# A helical minibinder against a Jiangella DUF397 protein

The starting design is a 63-residue, three-helix minibinder that lies against a DUF397 domain-containing protein from Jiangella. All structures and binding effects here come from computation, with nothing measured in a laboratory.

Target sequence: MDNAEQPVVTPEHIRELWDAGLTGSSHQGQPALCLTADSRVVVSDRVKSGTLVITAAELRNFTRGRFTAQDARQVAWALTEELRHGAAVG

Starting design: MFEEAIAELREIFEGLGPEEARELYKEVLRYFKEKIRKASPEDRREYIYMMLYFYFNLRDILQ

Backbone model:
Amino acid sequence: MDNAEQPVVTPEHIRELWDAGLTGSSHQGQPALCLTADSRVVVSDRVKSGTLVITAAELRNFTRGRFTAQDARQVAWALTEELRHGAAVG
Amino acid sequence: MFEEAIAELREIFEGLGPEEARELYKEVLRYFKEKIRKASPEDRREYIYMMLYFYFNLRDILQ
């Protein structure tokens, strides 16, 4: 039986976070990837929506200004592993 | 100390051919996956950061 409520971070989430960091980190607060109470992954300008997964600033620090589709996949994979095991421990 | 470990791993990877480097990288990812699976929430976050630092430091030679 699949756990249909397990969180999944997609490369699209990471690209959205990256793009938000390019425009939002100095104007509209700290964009972050968050896990909501109903197990959805969202990009938000404020962390109050749920549990912080990673901020745009943290992502930019890793990438040093270069960001590719493969980078997005690797980050998404890593964060999915984190959330799946964190959710399972509960 | 963590940065020193990454530099040592990079030297090892640079001594390998491309296919061998990719195979070693897969083994390192499997190691991190197991550590992440077994870790406490705080330790898990540290392993995630270590894995990301590892990837972004090595991505140029894993092409």
């Amino acid at each position: 039986m699949d756990n249909a409520e397990q969180p999944v971070v997609t490369p699209e989430h990471i690209r959205e976070l990256w793009d938000a960091g390019l425009t939002g980190s100095s104007h509209q607060g700290q964009p972050a990837l968050c896990l909501t109470a109903d197990s959805r992954v969202v990009v938000s300008d404020r962390v109050k929506s749920g549990t912080l997964v990673i901020t745009a600033a943290e992502l930019r620090n890793f990438t040093r200004g270069r960001f590719t589709a493969q980078d997005a996949r690797q980050v998404a994979w890593a964060l999915t592993e984190e959330l799946r095991h964190g959710a399972a421990v509960g | 100390m963590f940065e020193e470990a990454i530099a040592e791993l990079r030297e090892i990877f640079e001594g390998l051919g491309p296919e061998e480097a990719r195979e070693l990288y897969k083994e390192v990812l499997r190691y991190f996956k197991e550590k992440i699976r077994k870790a406490s929430p705080e330790d898990r976050r540290e392993y995630i950061y270590m894995m990301l630092y590892f990837y972004f430091n090595l991505r140029d030679i894993l092409q």

Helix 3 of the binder makes most of the contacts. Its Ile48, Met51, Leu52 and Phe56 cover a nonpolar patch formed by target Phe62, Val75, Trp77 and Ala78. On either side, binder Arg45 pairs with target Glu82 and binder Arg59 with target Asp71. Helix 2 runs alongside, over target Gln74, Trp77, Glu81 and His85.

Each mutant is made from the best design so far, the incumbent, and compared with it. Edits always name binder residues.

## Helix 3 and its neighbours

Ile48Val shortens a helix 3 residue that packs on target Ala78 and Glu82. In this mutant, the predicted bond with the target is stronger than in the starting design, and it becomes the incumbent. Valine keeps only the Glu82 contact. The contacts do not explain the gain, though a smaller side chain may let the helices fit together more comfortably.

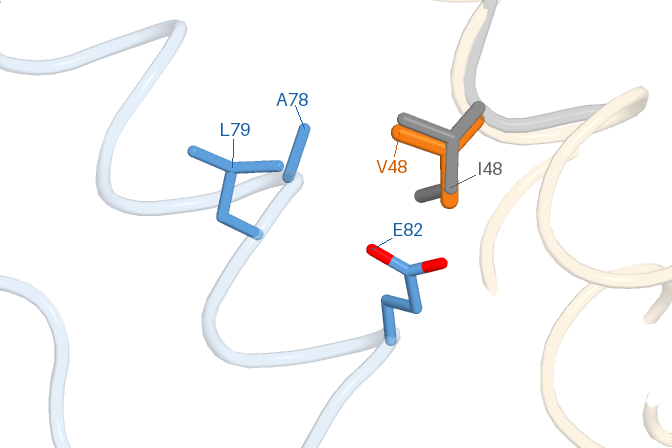
Ile48Val beside target Ala78, Leu79 and Glu82, with the old side chain gray, the new one orange and target residues blue. These views use one predicted model apiece and draw its polar contacts as dashes; the text follows the consensus of the predictions, so the two can differ.

In Ile36Val/Tyr49Arg, the old isoleucine rests on target Glu81, while the tyrosine hydrogen-bonds to target Glu58 and packs on Phe62. The pair is predicted to improve binding, and both edits are kept. Arg49 still packs on Phe62, but also forms salt bridges with Glu58 and Glu82 and hydrogen-bonds to the target's Val53 backbone. Val36 touches Trp77 as well as Glu81, and binder Lys33 replaces Tyr25 as the partner of target Gln74. A positive charge between two glutamates is a plausible source of the gain, although neither edit is tested alone.

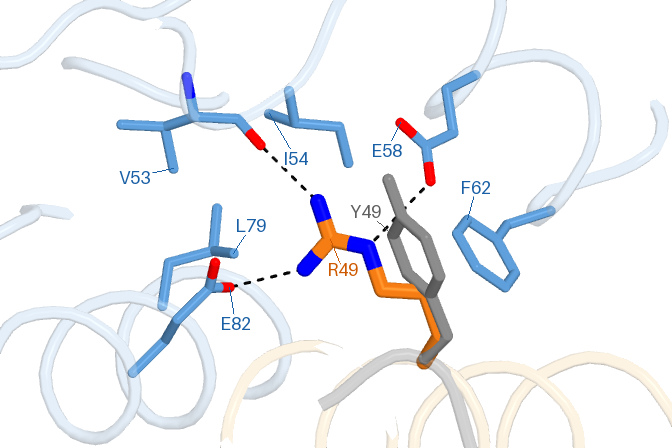
Tyr49Arg among target Val53, Ile54, Glu58, Phe62, Leu79 and Glu82.

Phe2Asn/Glu23Arg/Met50Ile/Asn57Glu changes three residues with no lasting target contact, plus Asn57, which grazes target Arg64. The computed verdict is an improved binder, and all four edits carry forward. Glu57 forms a salt bridge with Arg64, while the others stay clear of the target. The charge pair may help, but so may changes within the binder itself.

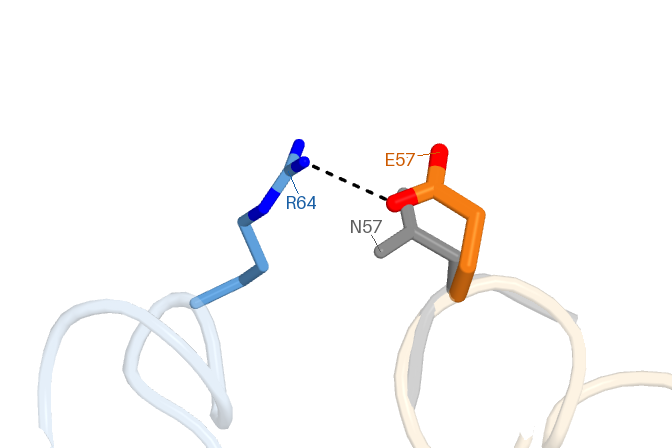
Asn57Glu beside target Arg64.

Met51Phe replaces a side chain that packs on target Trp77 and Ala78. The modelled bond is about as strong as in the incumbent, which stays. Phenylalanine covers the same residues, while binder Leu52 loses touch with Ala78. The site seems to accept either hydrophobic side chain without rewarding the ring.

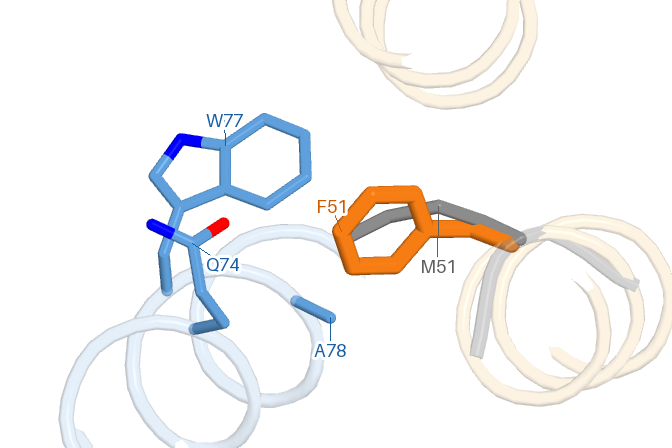
Met51Phe with target Gln74, Trp77 and Ala78.

Arg59Ala removes a side chain that pairs with target Asp71, hydrogen-bonds to the backbone of Thr63 and Arg66, and lies against Arg66. The edit is expected to worsen binding and is dropped. Alanine only brushes Arg66. The salt bridge and backbone bonds apparently outweigh any repulsion between the two arginines.

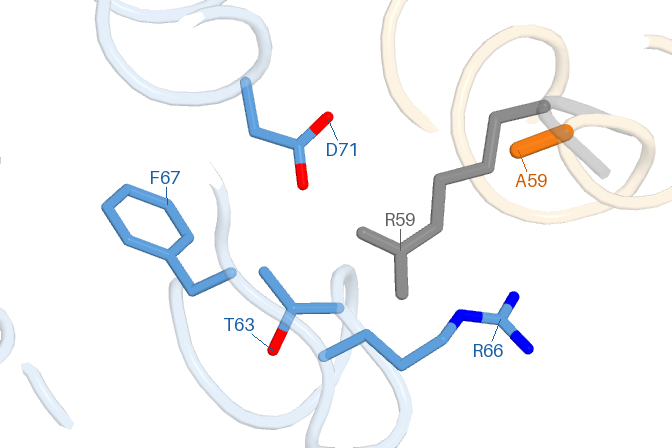
Arg59Ala with target Thr63, Arg66, Phe67 and Asp71.

## Helix 2 and the turn into helix 3

In Glu14Lys/Pro41Arg/Leu62Val, the glutamate is away from the interface, the proline packs on target Ala87, and the leucine just reaches target Gln70. The predicted verdict is an impaired binder, so the incumbent stands. None of the new residues holds a contact with the target. Losing peripheral packing could matter, but the cost cannot be assigned to one edit.

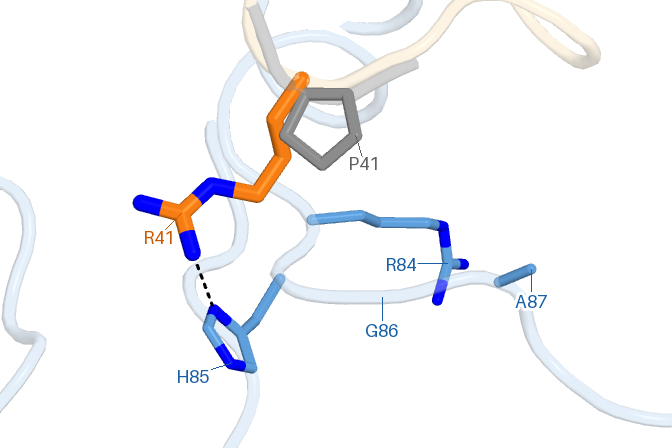
Pro41Arg near target Arg84, His85, Gly86 and Ala87.

Lys35Arg/Pro41Arg/Tyr47Ala replaces that same proline on target Ala87, along with two residues that make no regular target contact. Here the computed bond is stronger than in the incumbent, and all three edits are adopted. Arg41 skims target Arg84, His85 and Gly86, while Arg35 and Ala47 stay off the target, so the contacts offer little explanation. Pro41Arg appears in both a losing and a winning mutant, which suggests that its companions matter.

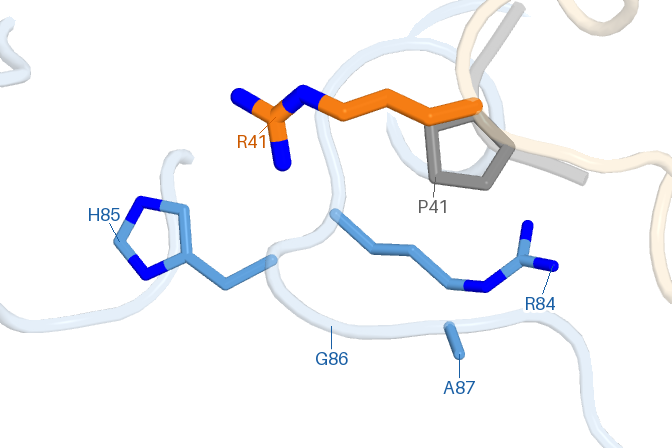
Pro41Arg, from the Lys35Arg/Pro41Arg/Tyr47Ala mutant, near target Arg84, His85, Gly86 and Ala87.

Ala39Trp enlarges a residue in the binder's turn that lightly touches target Arg84 and Ala88. It is predicted to worsen binding and is not kept. Tryptophan finds no stable contact, and the binder shifts on the target. Its Lys33 and Val36 give way to Tyr25 and Leu29 at target Gln74 and Trp77. The bulky ring may be incompatible with the way helix 2 sits in the incumbent.

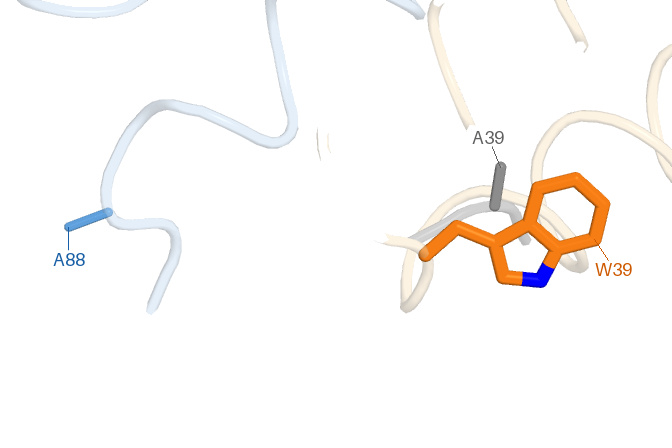
Ala39Trp near target Ala88.

In Lys33Leu/Ser40Lys, the old lysine hydrogen-bonds to target Gln74 and packs on Trp77, and the serine grazes target Ala88. The modelled verdict is a badly impaired binder, and the incumbent remains. Leu33 packs on Trp77 and Glu81 but cannot make the hydrogen bond, and Lys40 loses the target. Binder Val36 and Arg37 also leave Trp77. Either the missing bond or an altered turn could be unsettling helix 2.

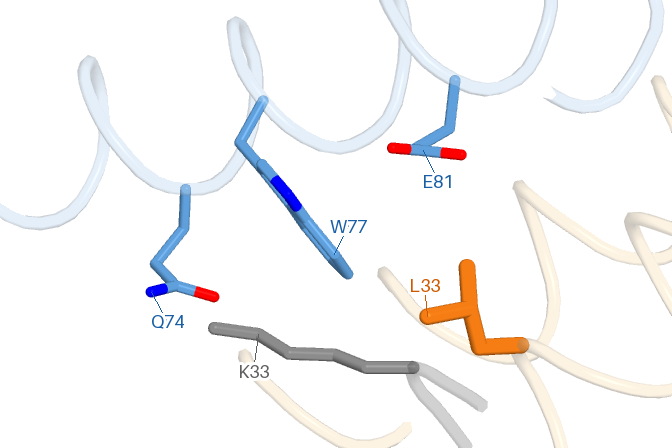
Lys33Leu with target Gln74, Trp77 and Glu81.

Lys38Pro falls at the end of helix 2, where lysine makes glancing contact with target Arg84, Ala88 and Val89. The predicted bond is far weaker than in the incumbent, and the edit is discarded. Proline has no settled contact, binder Lys33 releases target Gln74, and binder Val36 leaves Trp77 and Glu81. Since the lysine touched so little, the likelier cause is that proline, which lacks a backbone NH, distorts the helix.

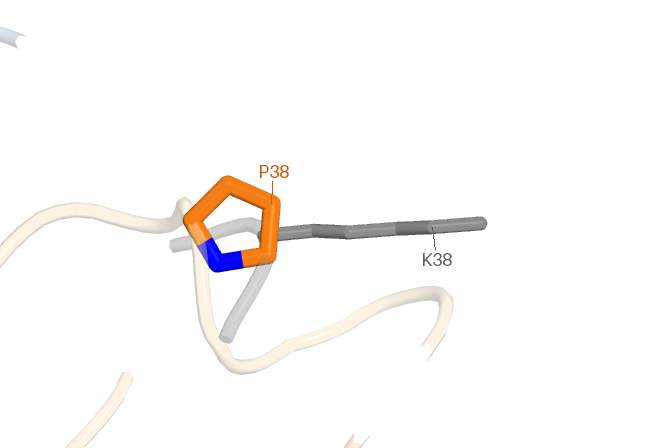
Lys38Pro with the old binder laid onto the new pose, where no target residue is near enough to be drawn.

## The face around target Phe62 and Asp71

Val48Ile/Tyr55Arg/Arg59Val alters three contacts on helix 3. Val48 in the incumbent packs on target Ala78 and Glu82, Tyr55 hydrogen-bonds to Asp71 and packs on it and Gln74, and Arg59 ties Asp71 to the nearby target backbone. The set is expected to worsen binding greatly and is dropped. No reliable pose emerges, so new contacts cannot be read. Restoring Ile48 and removing Arg59 each go against an earlier single-edit result, leaving the effect of Arg55 unknown.

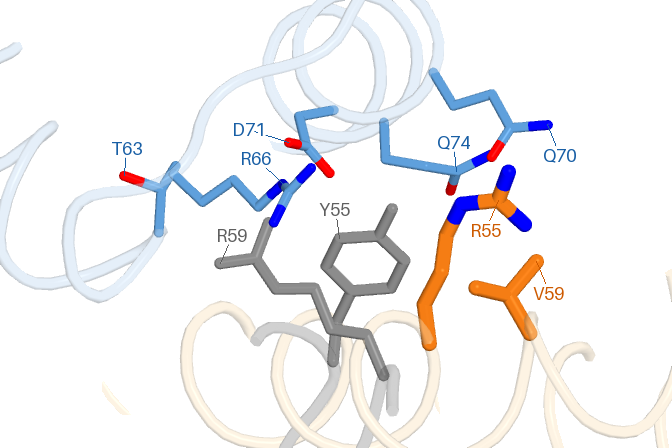
Tyr55Arg and Arg59Val with target Thr63, Arg66, Gln70, Asp71 and Gln74.

Phe56Pro replaces a ring that packs on target Phe62, Thr63, Asp71 and Val75. The computed verdict is a much poorer binder, and the incumbent holds. Proline touches just Phe62 and Arg64, and binder Arg49 loses its salt bridge with target Glu58. The edit probably both strips away nonpolar packing and bends the main binding helix.

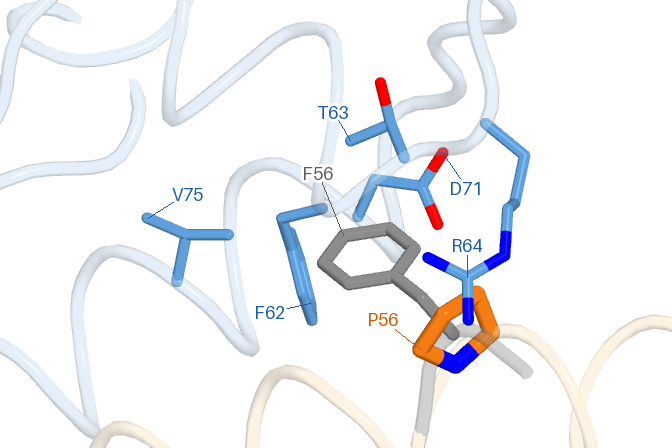
Phe56Pro among target Phe62, Thr63, Arg64, Asp71 and Val75.

Leu52Gln/Phe56Asn changes the same ring together with Leu52, which packs on target Phe62, Val75 and Ala78. In this mutant, the modelled bond is far weaker than in the incumbent, so neither edit is kept. Gln52 hydrogen-bonds to Asp71 and Asn56 to the Phe62 backbone, but neither covers Val75, and helix 2 loses several of its contacts. New hydrogen bonds seem a poor exchange for burying this nonpolar patch.

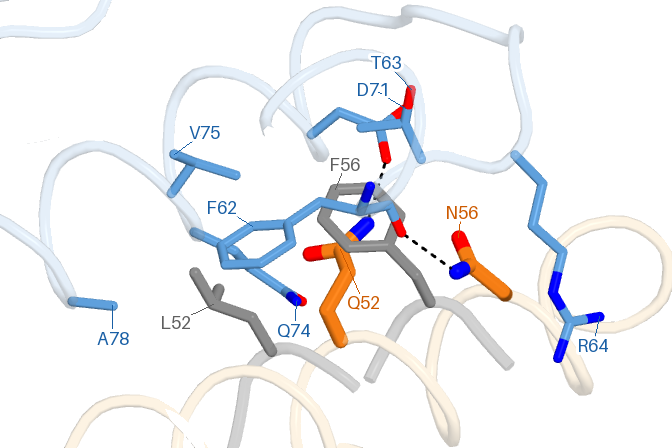
Phe56Asn and Leu52Gln with target Phe62, Thr63, Arg64, Asp71, Gln74, Val75 and Ala78.

## Around target Glu82 and along helix 3

Arg44Trp/Arg45His/Arg49Tyr replaces a cluster of arginines. Arg44 packs on target Glu82 and Arg84 and hydrogen-bonds to the backbone of Arg84 and Gly86. Arg45 and Arg49 both bond to the target's Val53 backbone and pair with Glu82, and Arg49 also pairs with Glu58. Together the edits are predicted to worsen binding sharply, and they are set aside. Trp44 packs on Glu82 and Gly86, His45 hardly reaches the target, and Tyr49 keeps only Phe62. The cluster's salt bridges and backbone bonds are gone, suggesting that rings cannot stand in for positive charge at this acidic site.

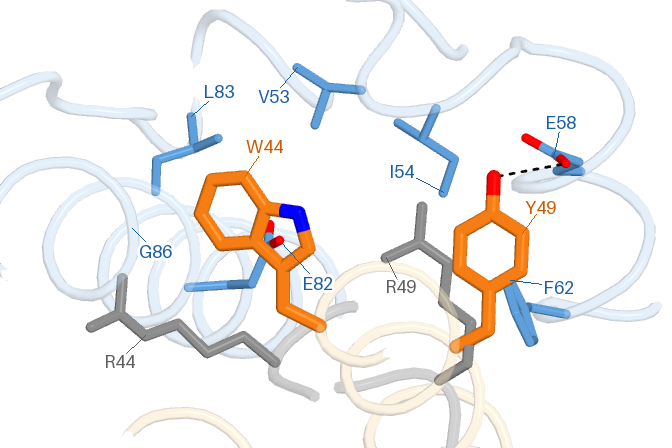
Arg44Trp and Arg49Tyr with target Val53, Ile54, Glu58, Phe62, Glu82, Leu83 and Gly86.

In Ala39Gly/Arg41Glu/Arg44Ile/Met51Phe, Ala39 and Arg41 lightly touch the target loop that begins at Arg84, Arg44 bonds to its backbone, and Met51 packs on target Trp77 and Ala78. The predicted verdict is a severely impaired binder, leaving the incumbent in place. Gly39 and Glu41 lose contact, Ile44 packs on Glu82 and His85 without hydrogen bonds, and binder Val36 and Arg37 come off Trp77. Phe51 keeps methionine's contacts and was about neutral alone, so the edits around the turn are the likelier cause.

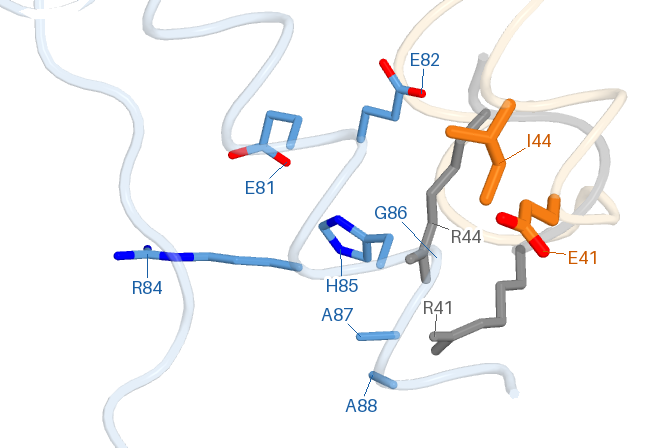
Arg44Ile and Arg41Glu near target Glu81, Glu82 and the loop from Arg84 to Ala88.

Leu52Ile/Glu57Gln makes conservative changes to the leucine on target Phe62, Val75 and Ala78 and the glutamate paired with target Arg64. The computed bond is weaker than in the incumbent, which is retained. Ile52 touches the same residues as leucine. Gln57 only brushes Arg64, which pairs with binder Asp60 instead, and binder Arg44 loses its bond to target Gly86. The lost charge, isoleucine's different branching, or both could be responsible.

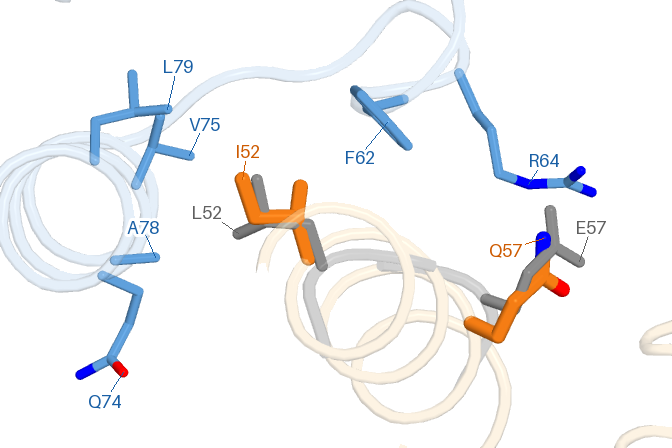
Leu52Ile and Glu57Gln with target Phe62, Arg64, Gln74, Val75, Ala78 and Leu79.

Val48Gln/Leu52Phe/Tyr53Trp enlarges three binder residues: the valine on target Ala78 and Glu82, the leucine on the nonpolar patch, and a tyrosine that grazes target Phe62. The combination is expected to worsen binding markedly and is not adopted. The mutant has no dependable pose. Crowding at the centre of the interface is a plausible cause, but no contacts are available to confirm it.

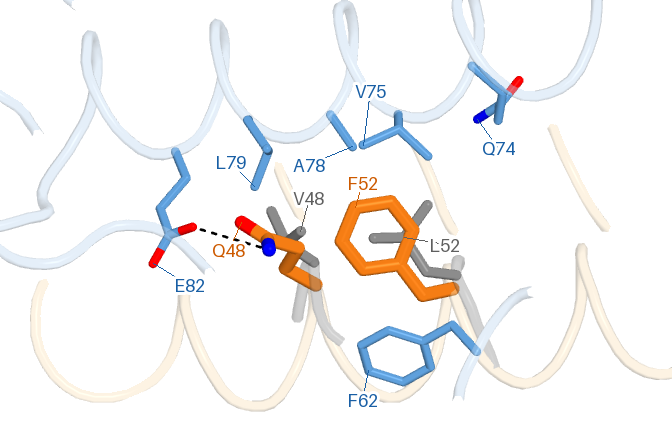
Leu52Phe and Val48Gln with target Phe62, Gln74, Val75, Ala78, Leu79 and Glu82.

In Arg37Asn/Arg44Lys/Val48Ile/Glu57Thr, Arg37 packs on target Trp77, pairs with Glu81 and bonds through its backbone to Arg84. Arg44 holds the target loop, Val48 sits on Ala78 and Glu82, and Glu57 pairs with Arg64. The modelled verdict is a far poorer binder, and the incumbent stays. Asn37 scarcely touches Glu81, Lys44 merely packs on His85, Ile48 adds contact with Glu81, and Thr57 hydrogen-bonds to Arg64. Several polar anchors probably weaken at once, and lysine does not reproduce the backbone bonds of Arg44 here.

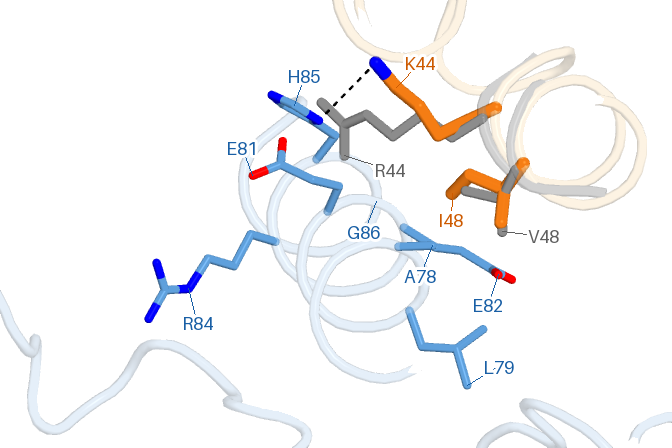
Arg44Lys and Val48Ile with target Ala78, Leu79, Glu81, Glu82, Arg84, His85 and Gly86.

## The resulting interface

The best design carries Phe2Asn/Glu23Arg/Lys35Arg/Ile36Val/Pro41Arg/Tyr47Ala/Ile48Val/Tyr49Arg/Met50Ile/Asn57Glu. It is predicted to bind far better than the starting design, with a confidently modelled interface.

Final design: MNEEAIAELREIFEGLGPEEARRLYKEVLRYFKERVRKASREDRREAVRIMLYFYFELRDILQ

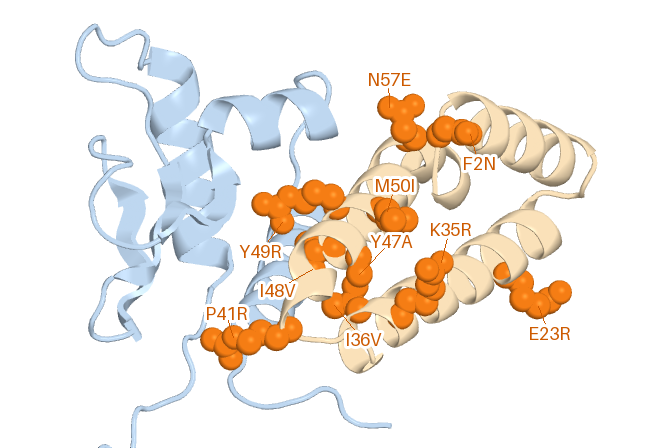
The whole final complex, with the target pale blue, the binder pale orange and side chains that differ from the start as orange spheres.

The predictions favor a hydrophobic centre on helix 3, with binder Leu52 and Phe56 covering target Phe62 and Val75. Position 48 does better with valine than isoleucine, and position 51 accepts methionine or phenylalanine against target Trp77 and Ala78.

Around that centre, they favor long, charged side chains that match the target. Binder Arg45 and Arg49 meet target Glu82 and the Val53 backbone, with Arg49 also reaching Glu58, while binder Arg44 holds the backbone of the Arg84 loop. At the other end, binder Arg59 and Tyr55 engage target Asp71, and binder Glu57 faces target Arg64. On helix 2, Lys33, Val36 and Arg37 line target Gln74, Trp77 and Glu81. Among these outer contacts, only Arg59 is tested by a single edit, so the rest are less certain.

The predictions disfavor proline in either binding helix, a bulky residue at position 39, polar or oversized replacements in the hydrophobic centre, and combinations that strip away the interface arginines.